Reshaping an antibody against a helix-turn-helix protein

The starting design was an antibody Fv seated on a helix-turn-helix domain-containing protein from Corynebacterium. Its heavy chain lay over a short loop between helices, and its light chain lay mainly along a neighbouring helix. Every structure and outcome here was computed, and none was measured.

Target: MSKRTKRQYSFDTKMEILRRHKAGELKSDLAKEYGLSSPALINHWVWQVNKGGPDALRPKPKGRPKGSARPAPVTEEDK

Starting design: VH: QVQLQESGPGLVAPSQSLSITCTVSGFSLTSYGVNWVRQPPGKGLEWLGMISLKGSTEYNSALKSRLSISKDNSKSQVFLKMNSLHTDDTARYYCARQGMNFFDYWGQGTTVTVSS VL: DIVLTQSPASLSASVGETVTITCRASGNIFEILAWYQQKQGKSPQLLVYYADNLADGVPSRFSGSGSGTQYSLKINSLQPDDFGSYYCQHDLDGYTFGGGTKLEIK

Folding the sequences together gives this model.
Amino acid sequence: MSKRTKRQYSFDTKMEILRRHKAGELKSDLAKEYGLSSPALINHWVWQVNKGGPDALRPKPKGRPKGSARPAPVTEEDK
Amino acid sequence: QVQLQESGPGLVAPSQSLSITCTVSGFSLTSYGVNWVRQPPGKGLEWLGMISLKGSTEYNSALKSRLSISKDNSKSQVFLKMNSLHTDDTARYYCARQGMNFFDYWGQGTTVTVSS
Amino acid sequence: DIVLTQSPASLSASVGETVTITCRASGNIFEILAWYQQKQGKSPQLLVYYADNLADGVPSRFSGSGSGTQYSLKINSLQPDDFGSYYCQHDLDGYTFGGGTKLEIK
């Protein structure tokens, strides 16, 4: 069975999943509920937080803030 | 304030079934999962299985065919059943609360001896 | 299916010494590892979670470290009350304990 590809999860969603797992919910149940491609994502997120704190789960910053000088289109954020 | 206490039969004959009750206080079984761990005399710790706050269970794959964990949230009780006992199942049996992803509070344990 | 191998199986040391016990995993456990202390005749107690975080009330002379497959618990300035057994644990695919290290004070 091929896995679903390329899911993006918000910072708040990842943090909620980690909180529920730490409280004792099964990784497999959380993966099913949130549509994760694998319970192993939860292990990876735990590792990221342990290495760099909760901010490690945030997406990288968007391009220039709206309202600053006329920025180029923000197409490079995911490279 | 958080407490867990195991109550079991003490002595059980081989081939029979073991039933142990874990009674908890100071927290709700709808807020925390509970794990079962055993320790044979003079030996290390062995995880048996767990029941999550939502009632899902997981078991040690080596023992899964003989184990059943259930709970009654309103009575603050978790139940461990193990079938087809052998003398090797002689151990101290613990229940433990799952907090911080690991086992932050443990009961005192109850000794079960499997002997003729 | 990831096993934990603790070493040494037993260790004797004097009060005031620094000791290190190790836990080796048969595969990467991503620092999802706990240490427990079990004093003789007592229930286990959580010492360390996520490899290097001390549980509440644990003295700072205890420290955990490691990554990947190699993890350690260090006890500085050993006290008589540190006598007992120590177990590591991971939860990667179900909970698994190491075989334990018995620490005896000379």

Heavy-chain residues carry the prefix H: and light-chain residues L:, numbered sequentially along each chain; unprefixed residues belong to the target. CDR-H2 covered the loop of Gly24, Glu25 and Leu26, while CDR-H3 reached His21 and Lys22. CDR-L1 and CDR-L2 met the helix running through Asn43 to Lys51, and L:Asp91 in CDR-L3 formed a salt bridge with Lys27. Each mutant was made from, and compared with, the best design so far, called the incumbent.

Our model estimated that changing L:phenylalanine 30 to tryptophan left binding about the same. Both rings packed against Trp47, which L:Glu31 now touched as well. The larger ring fitted this CDR-L1 site but found no new partner, and the starting design remained the incumbent.

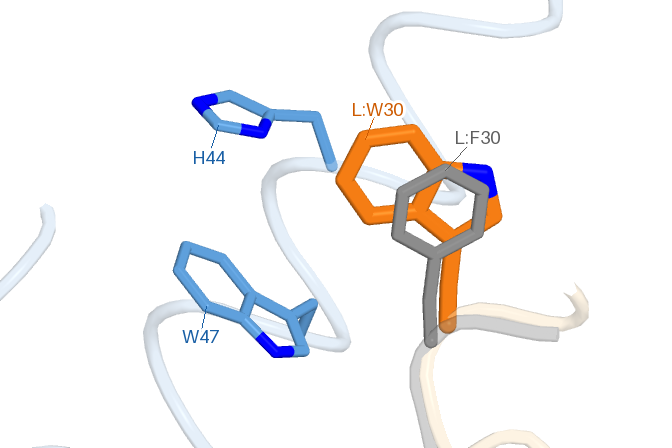
L:Phe30 to tryptophan beside His44 and Trp47, with the old side chain gray, the new one orange and target residues blue. Each close-up shows one of several predicted models, with close polar atoms joined by dashes; only those that persist from model to model count as bonds in the text.

The predicted effect on affinity of H:leucine 53 to glutamate with L:leucine 92 to tyrosine was detrimental. H:Leu53 had packed on Gly24 and Glu25, while L:Leu92 had rested on Asn43 and hydrogen-bonded to Lys27 through its backbone. The mutant could not be placed reliably. An acid beside Glu25 may have been repelled, though the tyrosine could equally have been responsible.

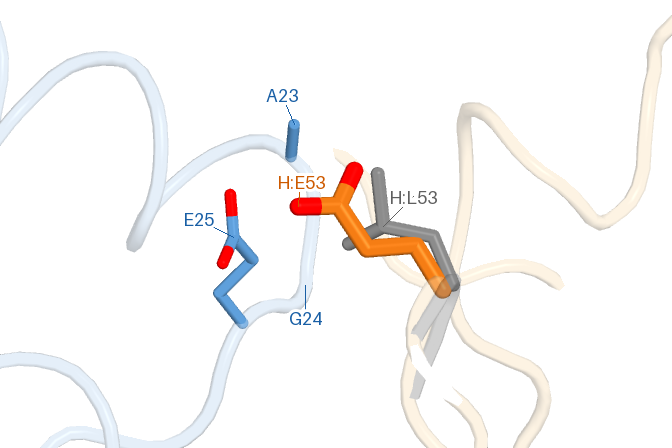
H:Leu53 to glutamate, laid onto the incumbent's pose, with Ala23, Gly24 and Glu25.

With H:serine 56 to proline and L:isoleucine 32 to tryptophan, the mutant likely ranked far below the incumbent as a binder. The serine had touched Leu26 and hydrogen-bonded to Asp29, and the isoleucine had fitted against Asn43 and Val46. No dependable pose emerged. Proline lacks a hydroxyl and tryptophan needs much more room, so either might have spoiled the fit.

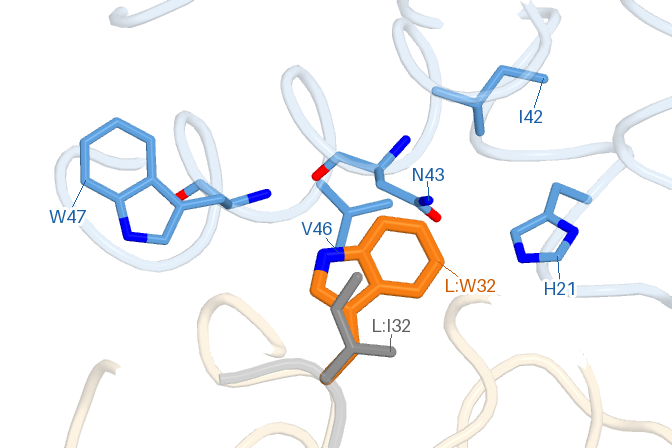
L:Ile32 to tryptophan, laid onto the incumbent's pose, with His21, Ile42, Asn43, Val46 and Trp47.

The mutant carrying H:glycine 33 to valine and H:serine 52 to valine was predicted to bind less tightly than the incumbent. The glycine, in CDR-H1, had made a main-chain hydrogen bond with Ala23, and the serine had only grazed the target loop. The new arrangement was uncertain, but branched side chains may have crowded this close approach.

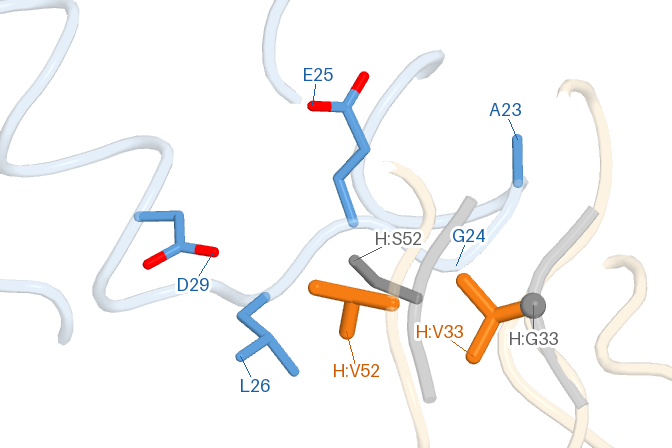
H:Gly33 and H:Ser52 to valine, laid onto the incumbent's pose, with Ala23 through Leu26 and Asp29.

Changing H:glycine 33 to leucine and H:threonine 57 to proline gave a much weaker predicted binder. The threonine had scarcely reached Leu26, and the complex could not be modelled with confidence. Bulk beside Ala23 was again a suspect, although proline might also have distorted CDR-H2.

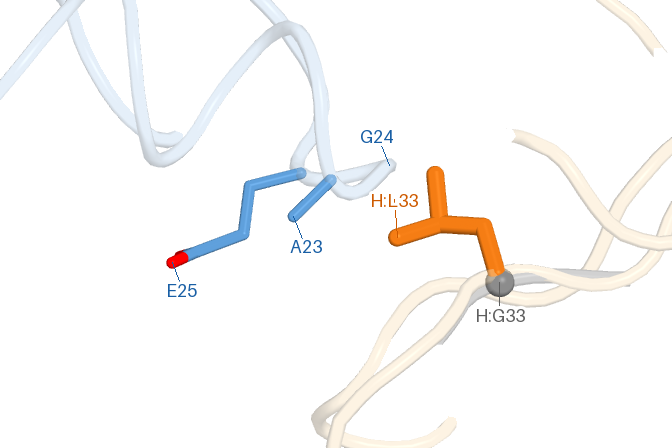
H:Gly33 to leucine, laid onto the incumbent's pose, with Ala23, Gly24 and Glu25.

Our model estimated that L:tyrosine 50 to valine made little difference to binding. The tyrosine had packed on Lys22 and Val46, whereas valine met Asn50. L:Glu31 gained contact with Trp47, but H:Asn101 lost its packing on His21 and L:Leu92 its bond to Lys27. The aromatic ring appeared dispensable.

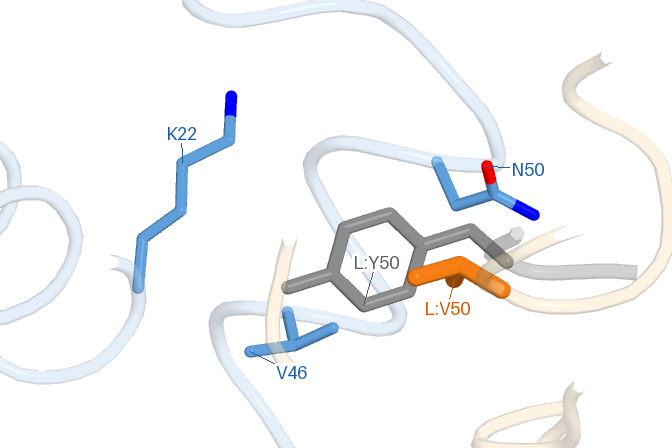
L:Tyr50 to valine, with Lys22, Val46 and Asn50.

The expected effect on affinity of H:lysine 54 to aspartate was strongly detrimental. The lysine had lain against Glu25, close to the like charge of Arg20, and the mutant had no trustworthy pose. Although an acid might have suited Arg20, this surface also carries Glu25, Asp29 and Glu33, which probably repelled it.

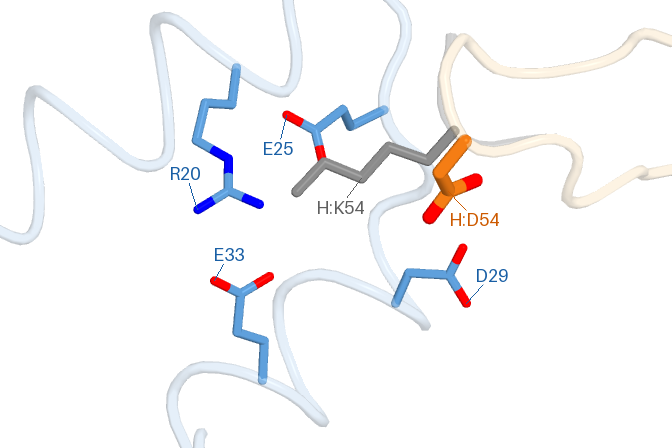
H:Lys54 to aspartate, laid onto the incumbent's pose, with Arg20, Glu25, Asp29 and Glu33.

With H:methionine 50 to glutamine and H:serine 56 to isoleucine, predicted binding fell far below the incumbent's. Both original residues had packed on Leu26, and the mutant's placement was unresolved. Like proline, isoleucine could not hydrogen-bond to Asp29 through its side chain, a possible cause that this pairing did not isolate.

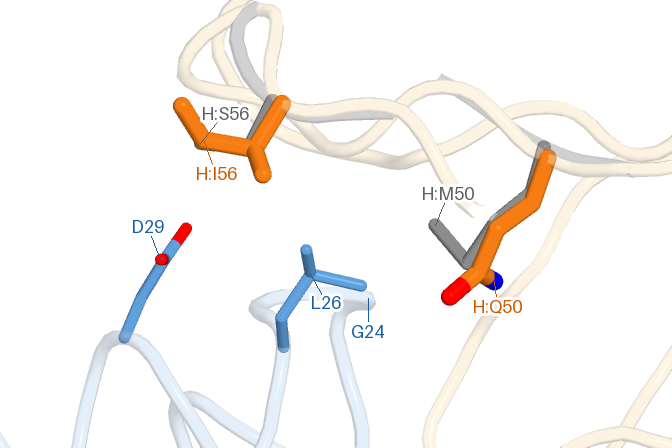
H:Ser56 to isoleucine and H:Met50 to glutamine, laid onto the incumbent's pose, with Gly24, Leu26 and Asp29.

The mutant carrying H:glutamate 58 to aspartate and L:asparagine 53 to arginine was predicted to bind more tightly, and became the incumbent. The shorter acid still touched Leu26. The asparagine had hydrogen-bonded to Asn50, and arginine, a long and flexible donor, reached that residue's backbone. L:Glu31 gained packing on Trp47, while H:Gln98 left Gly24 and the main-chain bonds from H:Gly33 to Ala23 and H:Asn101 to Lys22 disappeared. Neither change could be credited alone.

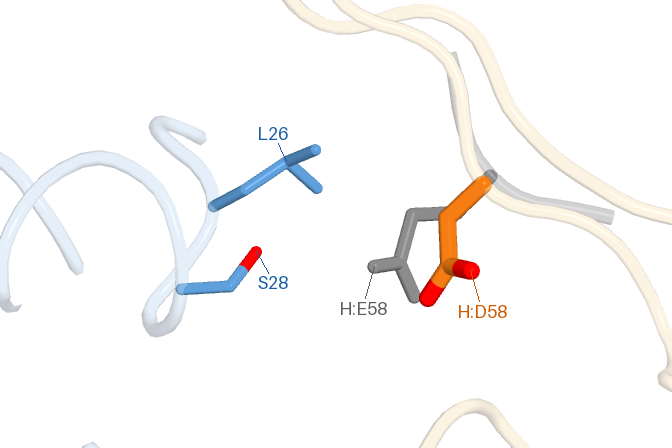
H:Glu58 to aspartate, with Leu26 and Ser28.

Changing H:serine 52 to valine and L:tyrosine 50 to tryptophan produced a far weaker predicted binder. The serine had brushed Gly24 and Leu26, and the tyrosine had by now settled on Val46 and Asn50. No reliable pose was found, and added bulk at either site may have interfered.

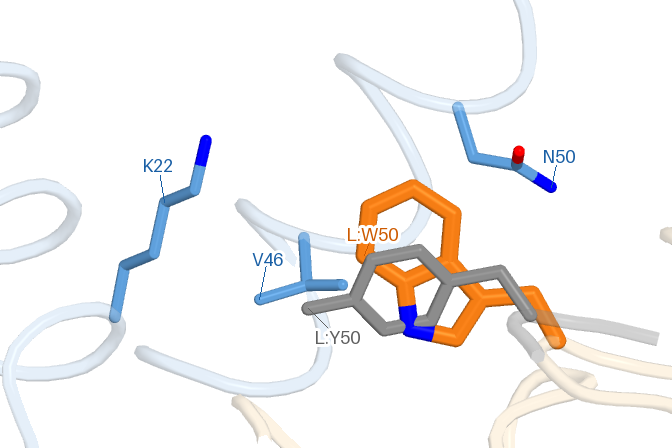
L:Tyr50 to tryptophan, with Lys22, Val46 and Asn50.

Our model estimated that L:phenylalanine 30 to tryptophan, made in the current incumbent, boosted binding. Phenylalanine had packed only on Trp47, but the broader indole covered His44 too. Since the same change had been neutral earlier, the intervening changes had perhaps positioned the ring to reach further. This mutant became the incumbent.

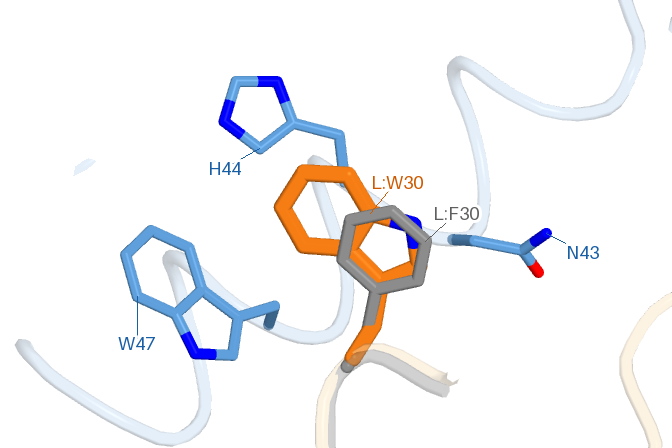
L:Phe30 to tryptophan, with Asn43, His44 and Trp47.

No clear effect on affinity was expected from H:lysine 54 to asparagine with L:leucine 92 to aspartate. The lysine's salt bridge with Glu25 was lost, as were the leucine's packing on Asn43 and backbone bond to Lys27; both replacements only skimmed the target. L:Arg53 also lost a bond to Asn50. New contacts from H:Ser52 to Leu26 and from the L:Asp91 backbone to Asn43 may have compensated, and the incumbent stayed.

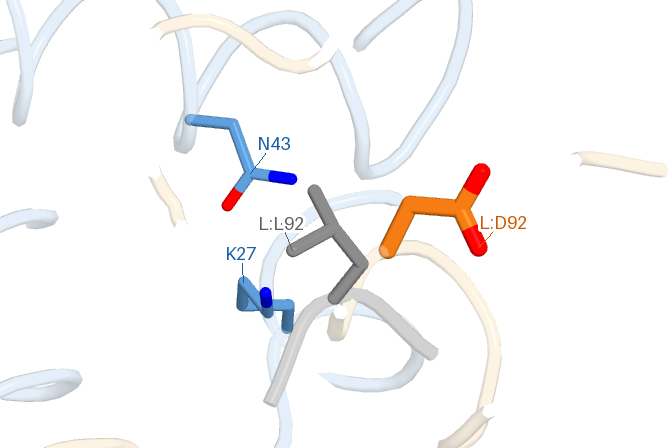
L:Leu92 to aspartate, with Lys27 and Asn43.

With H:asparagine 101 to histidine and L:arginine 53 to isoleucine, the mutant likely ranked far below the incumbent as a binder. The original residues had hydrogen-bonded to His21 and Asn50, respectively. Neither replacement held a stable contact, and L:Leu92 lost its bond to Lys27. Losing polar anchors on both chains plausibly loosened the complex.

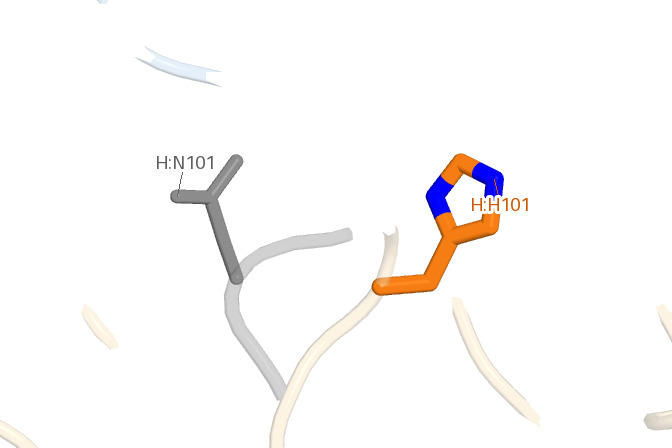
H:Asn101 to histidine, with the old binder laid onto the new pose and no target residue near enough to draw.

The mutant carrying H:methionine 50 to glutamine and H:leucine 53 to phenylalanine was predicted to bind more tightly, and became the incumbent. Glutamine kept the packing on Leu26, while phenylalanine extended leucine's coverage of Gly24 and Glu25 to Ala23. A flat ring may suit a surface where small residues leave the backbone exposed, though its contribution was not isolated. H:Ser52 gained Leu26, L:Leu92 gained Pro39 and L:Asp91 bonded to Asn43, while H:Asn101 packing on His21 and an L:Arg53 bond to Asn50 were lost. Glutamine's success here cast suspicion on its earlier partner, H:Ile56.

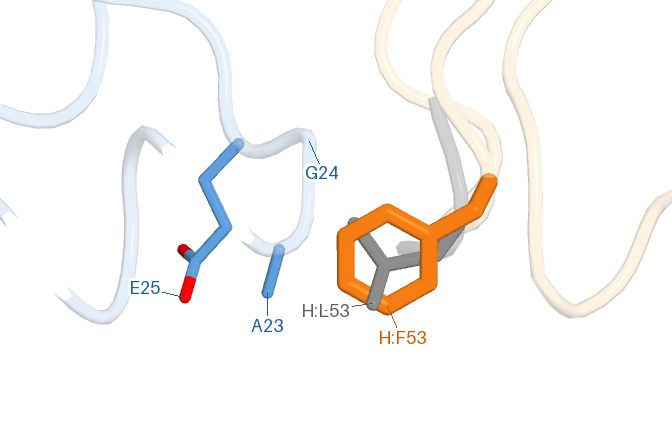
H:Leu53 to phenylalanine, with Ala23, Gly24 and Glu25.

Changing H:phenylalanine 53 to lysine and L:arginine 53 to leucine left a much weaker predicted binder. Lysine touched Ala23 and hydrogen-bonded to its backbone but abandoned Gly24 and Glu25. Leucine made no lasting contact where arginine had held Asn50, and L:Tyr50 left that residue too. Both patches thinned, so either change may have mattered.

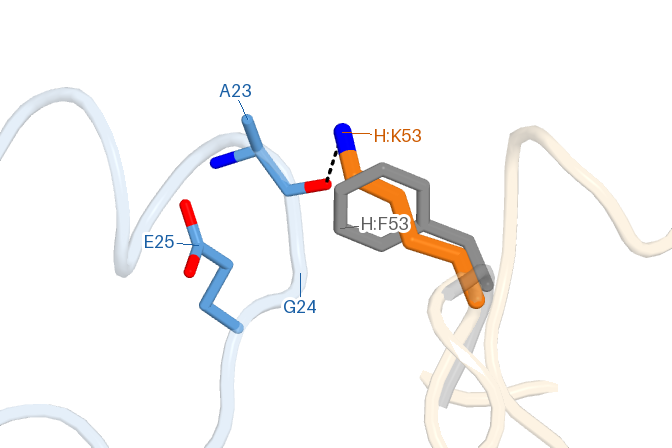
H:Phe53 to lysine, with Ala23, Gly24 and Glu25.

Our model estimated that H:serine 52 to valine, on its own, diminished binding. Valine packed on Leu26 as serine had, and H:Asp58 joined it. Across the interface, L:Asp91 lost its bond to Asn43, and L:Leu92 moved from Pro39 and Ala40 to Asn43. The branched side chain may have nudged the whole Fv, consistent with both earlier mutants that contained it.

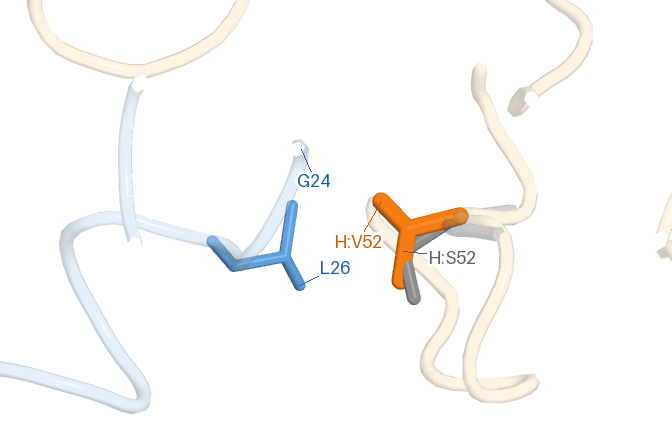
H:Ser52 to valine, with Gly24 and Leu26.

Little effect on affinity was expected from H:lysine 54 to threonine. The salt bridge gave way to a glancing contact with Glu25, but the positive charge near Arg20 went too, and these effects may have cancelled. Together with the asparagine and aspartate mutants, this suggested that avoiding an acid mattered more than keeping a base. The lysine stayed.

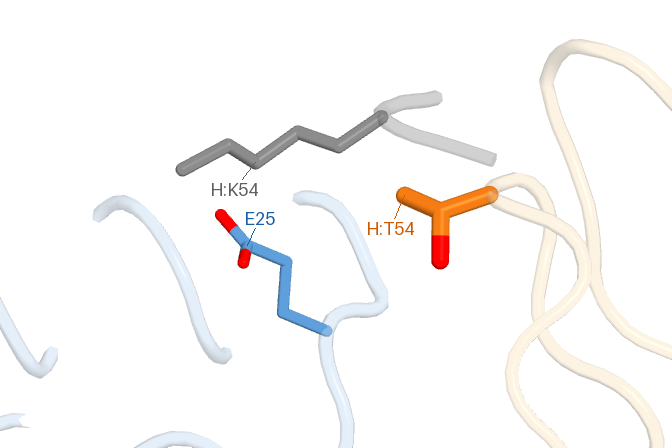
H:Lys54 to threonine, with Glu25.

With L:tyrosine 50 to leucine and L:arginine 53 to serine, the mutant likely ranked alongside the incumbent as a binder, and was not kept. Leucine only brushed the tyrosine's partners, Val46 and Asn50, and serine lost the arginine's hold on Asn50. H:Met100 gained packing on Val46, perhaps offsetting this. Arginine was thus replaceable here, and the contacts did not fully explain why the mutants with isoleucine or leucine in its place had fared so much worse.

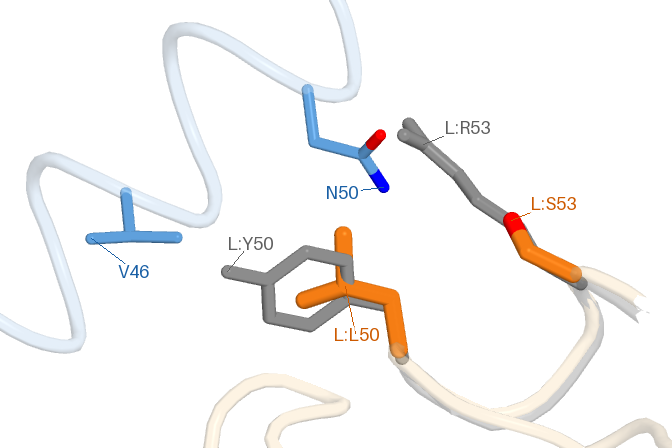
L:Tyr50 to leucine and L:Arg53 to serine, with Val46 and Asn50.

The best design overall carried H:Gln50, H:Phe53, H:Asp58, L:Trp30 and L:Arg53. It had a confidently modelled interface and was predicted to bind far better than the starting design.

Final design: VH: QVQLQESGPGLVAPSQSLSITCTVSGFSLTSYGVNWVRQPPGKGLEWLGQISFKGSTDYNSALKSRLSISKDNSKSQVFLKMNSLHTDDTARYYCARQGMNFFDYWGQGTTVTVSS VL: DIVLTQSPASLSASVGETVTITCRASGNIWEILAWYQQKQGKSPQLLVYYADRLADGVPSRFSGSGSGTQYSLKINSLQPDDFGSYYCQHDLDGYTFGGGTKLEIK

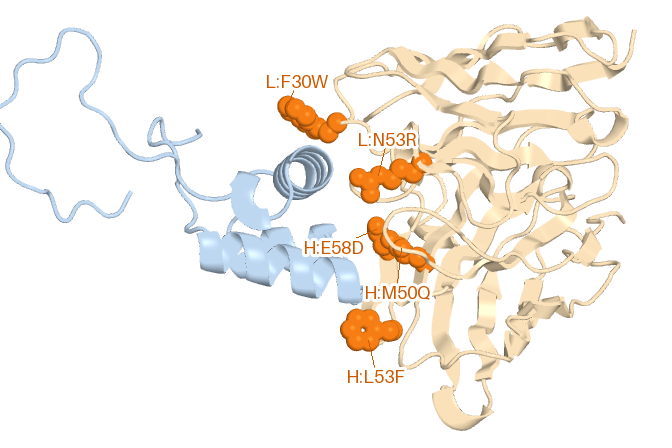
The whole final complex, with the target pale blue, the binder pale orange and side chains that differ from the start as orange spheres.

Over the target loop, the predictions favored a nonpolar side chain at H:53, with phenylalanine covering Ala23 to Glu25, and a small serine at H:52 beside Leu26. The best design kept H:Ser56 bonded to Asp29 and H:Asn101 to His21. H:54 accepted lysine or a neutral polar residue, and H:50 methionine or glutamine.

Along the helix, they favored tryptophan at L:30 against His44 and Trp47, in combination with H:Asp58 and L:Arg53, and a polar residue at L:53 near Asn50. L:Ile32 remained against Asn43 and Val46, and the acids L:Glu31 and L:Asp91 paired with Lys51 and Lys27. L:50 tolerated smaller nonpolar residues.

The clearest changes to avoid were aspartate at H:54 and valine at H:52. On the weaker evidence of paired changes, the predictions also disfavored bulk at H:33, tryptophan at L:32 or L:50, charge at H:53, loss of the H:56 hydroxyl, histidine at H:101 and nonpolar residues at L:53.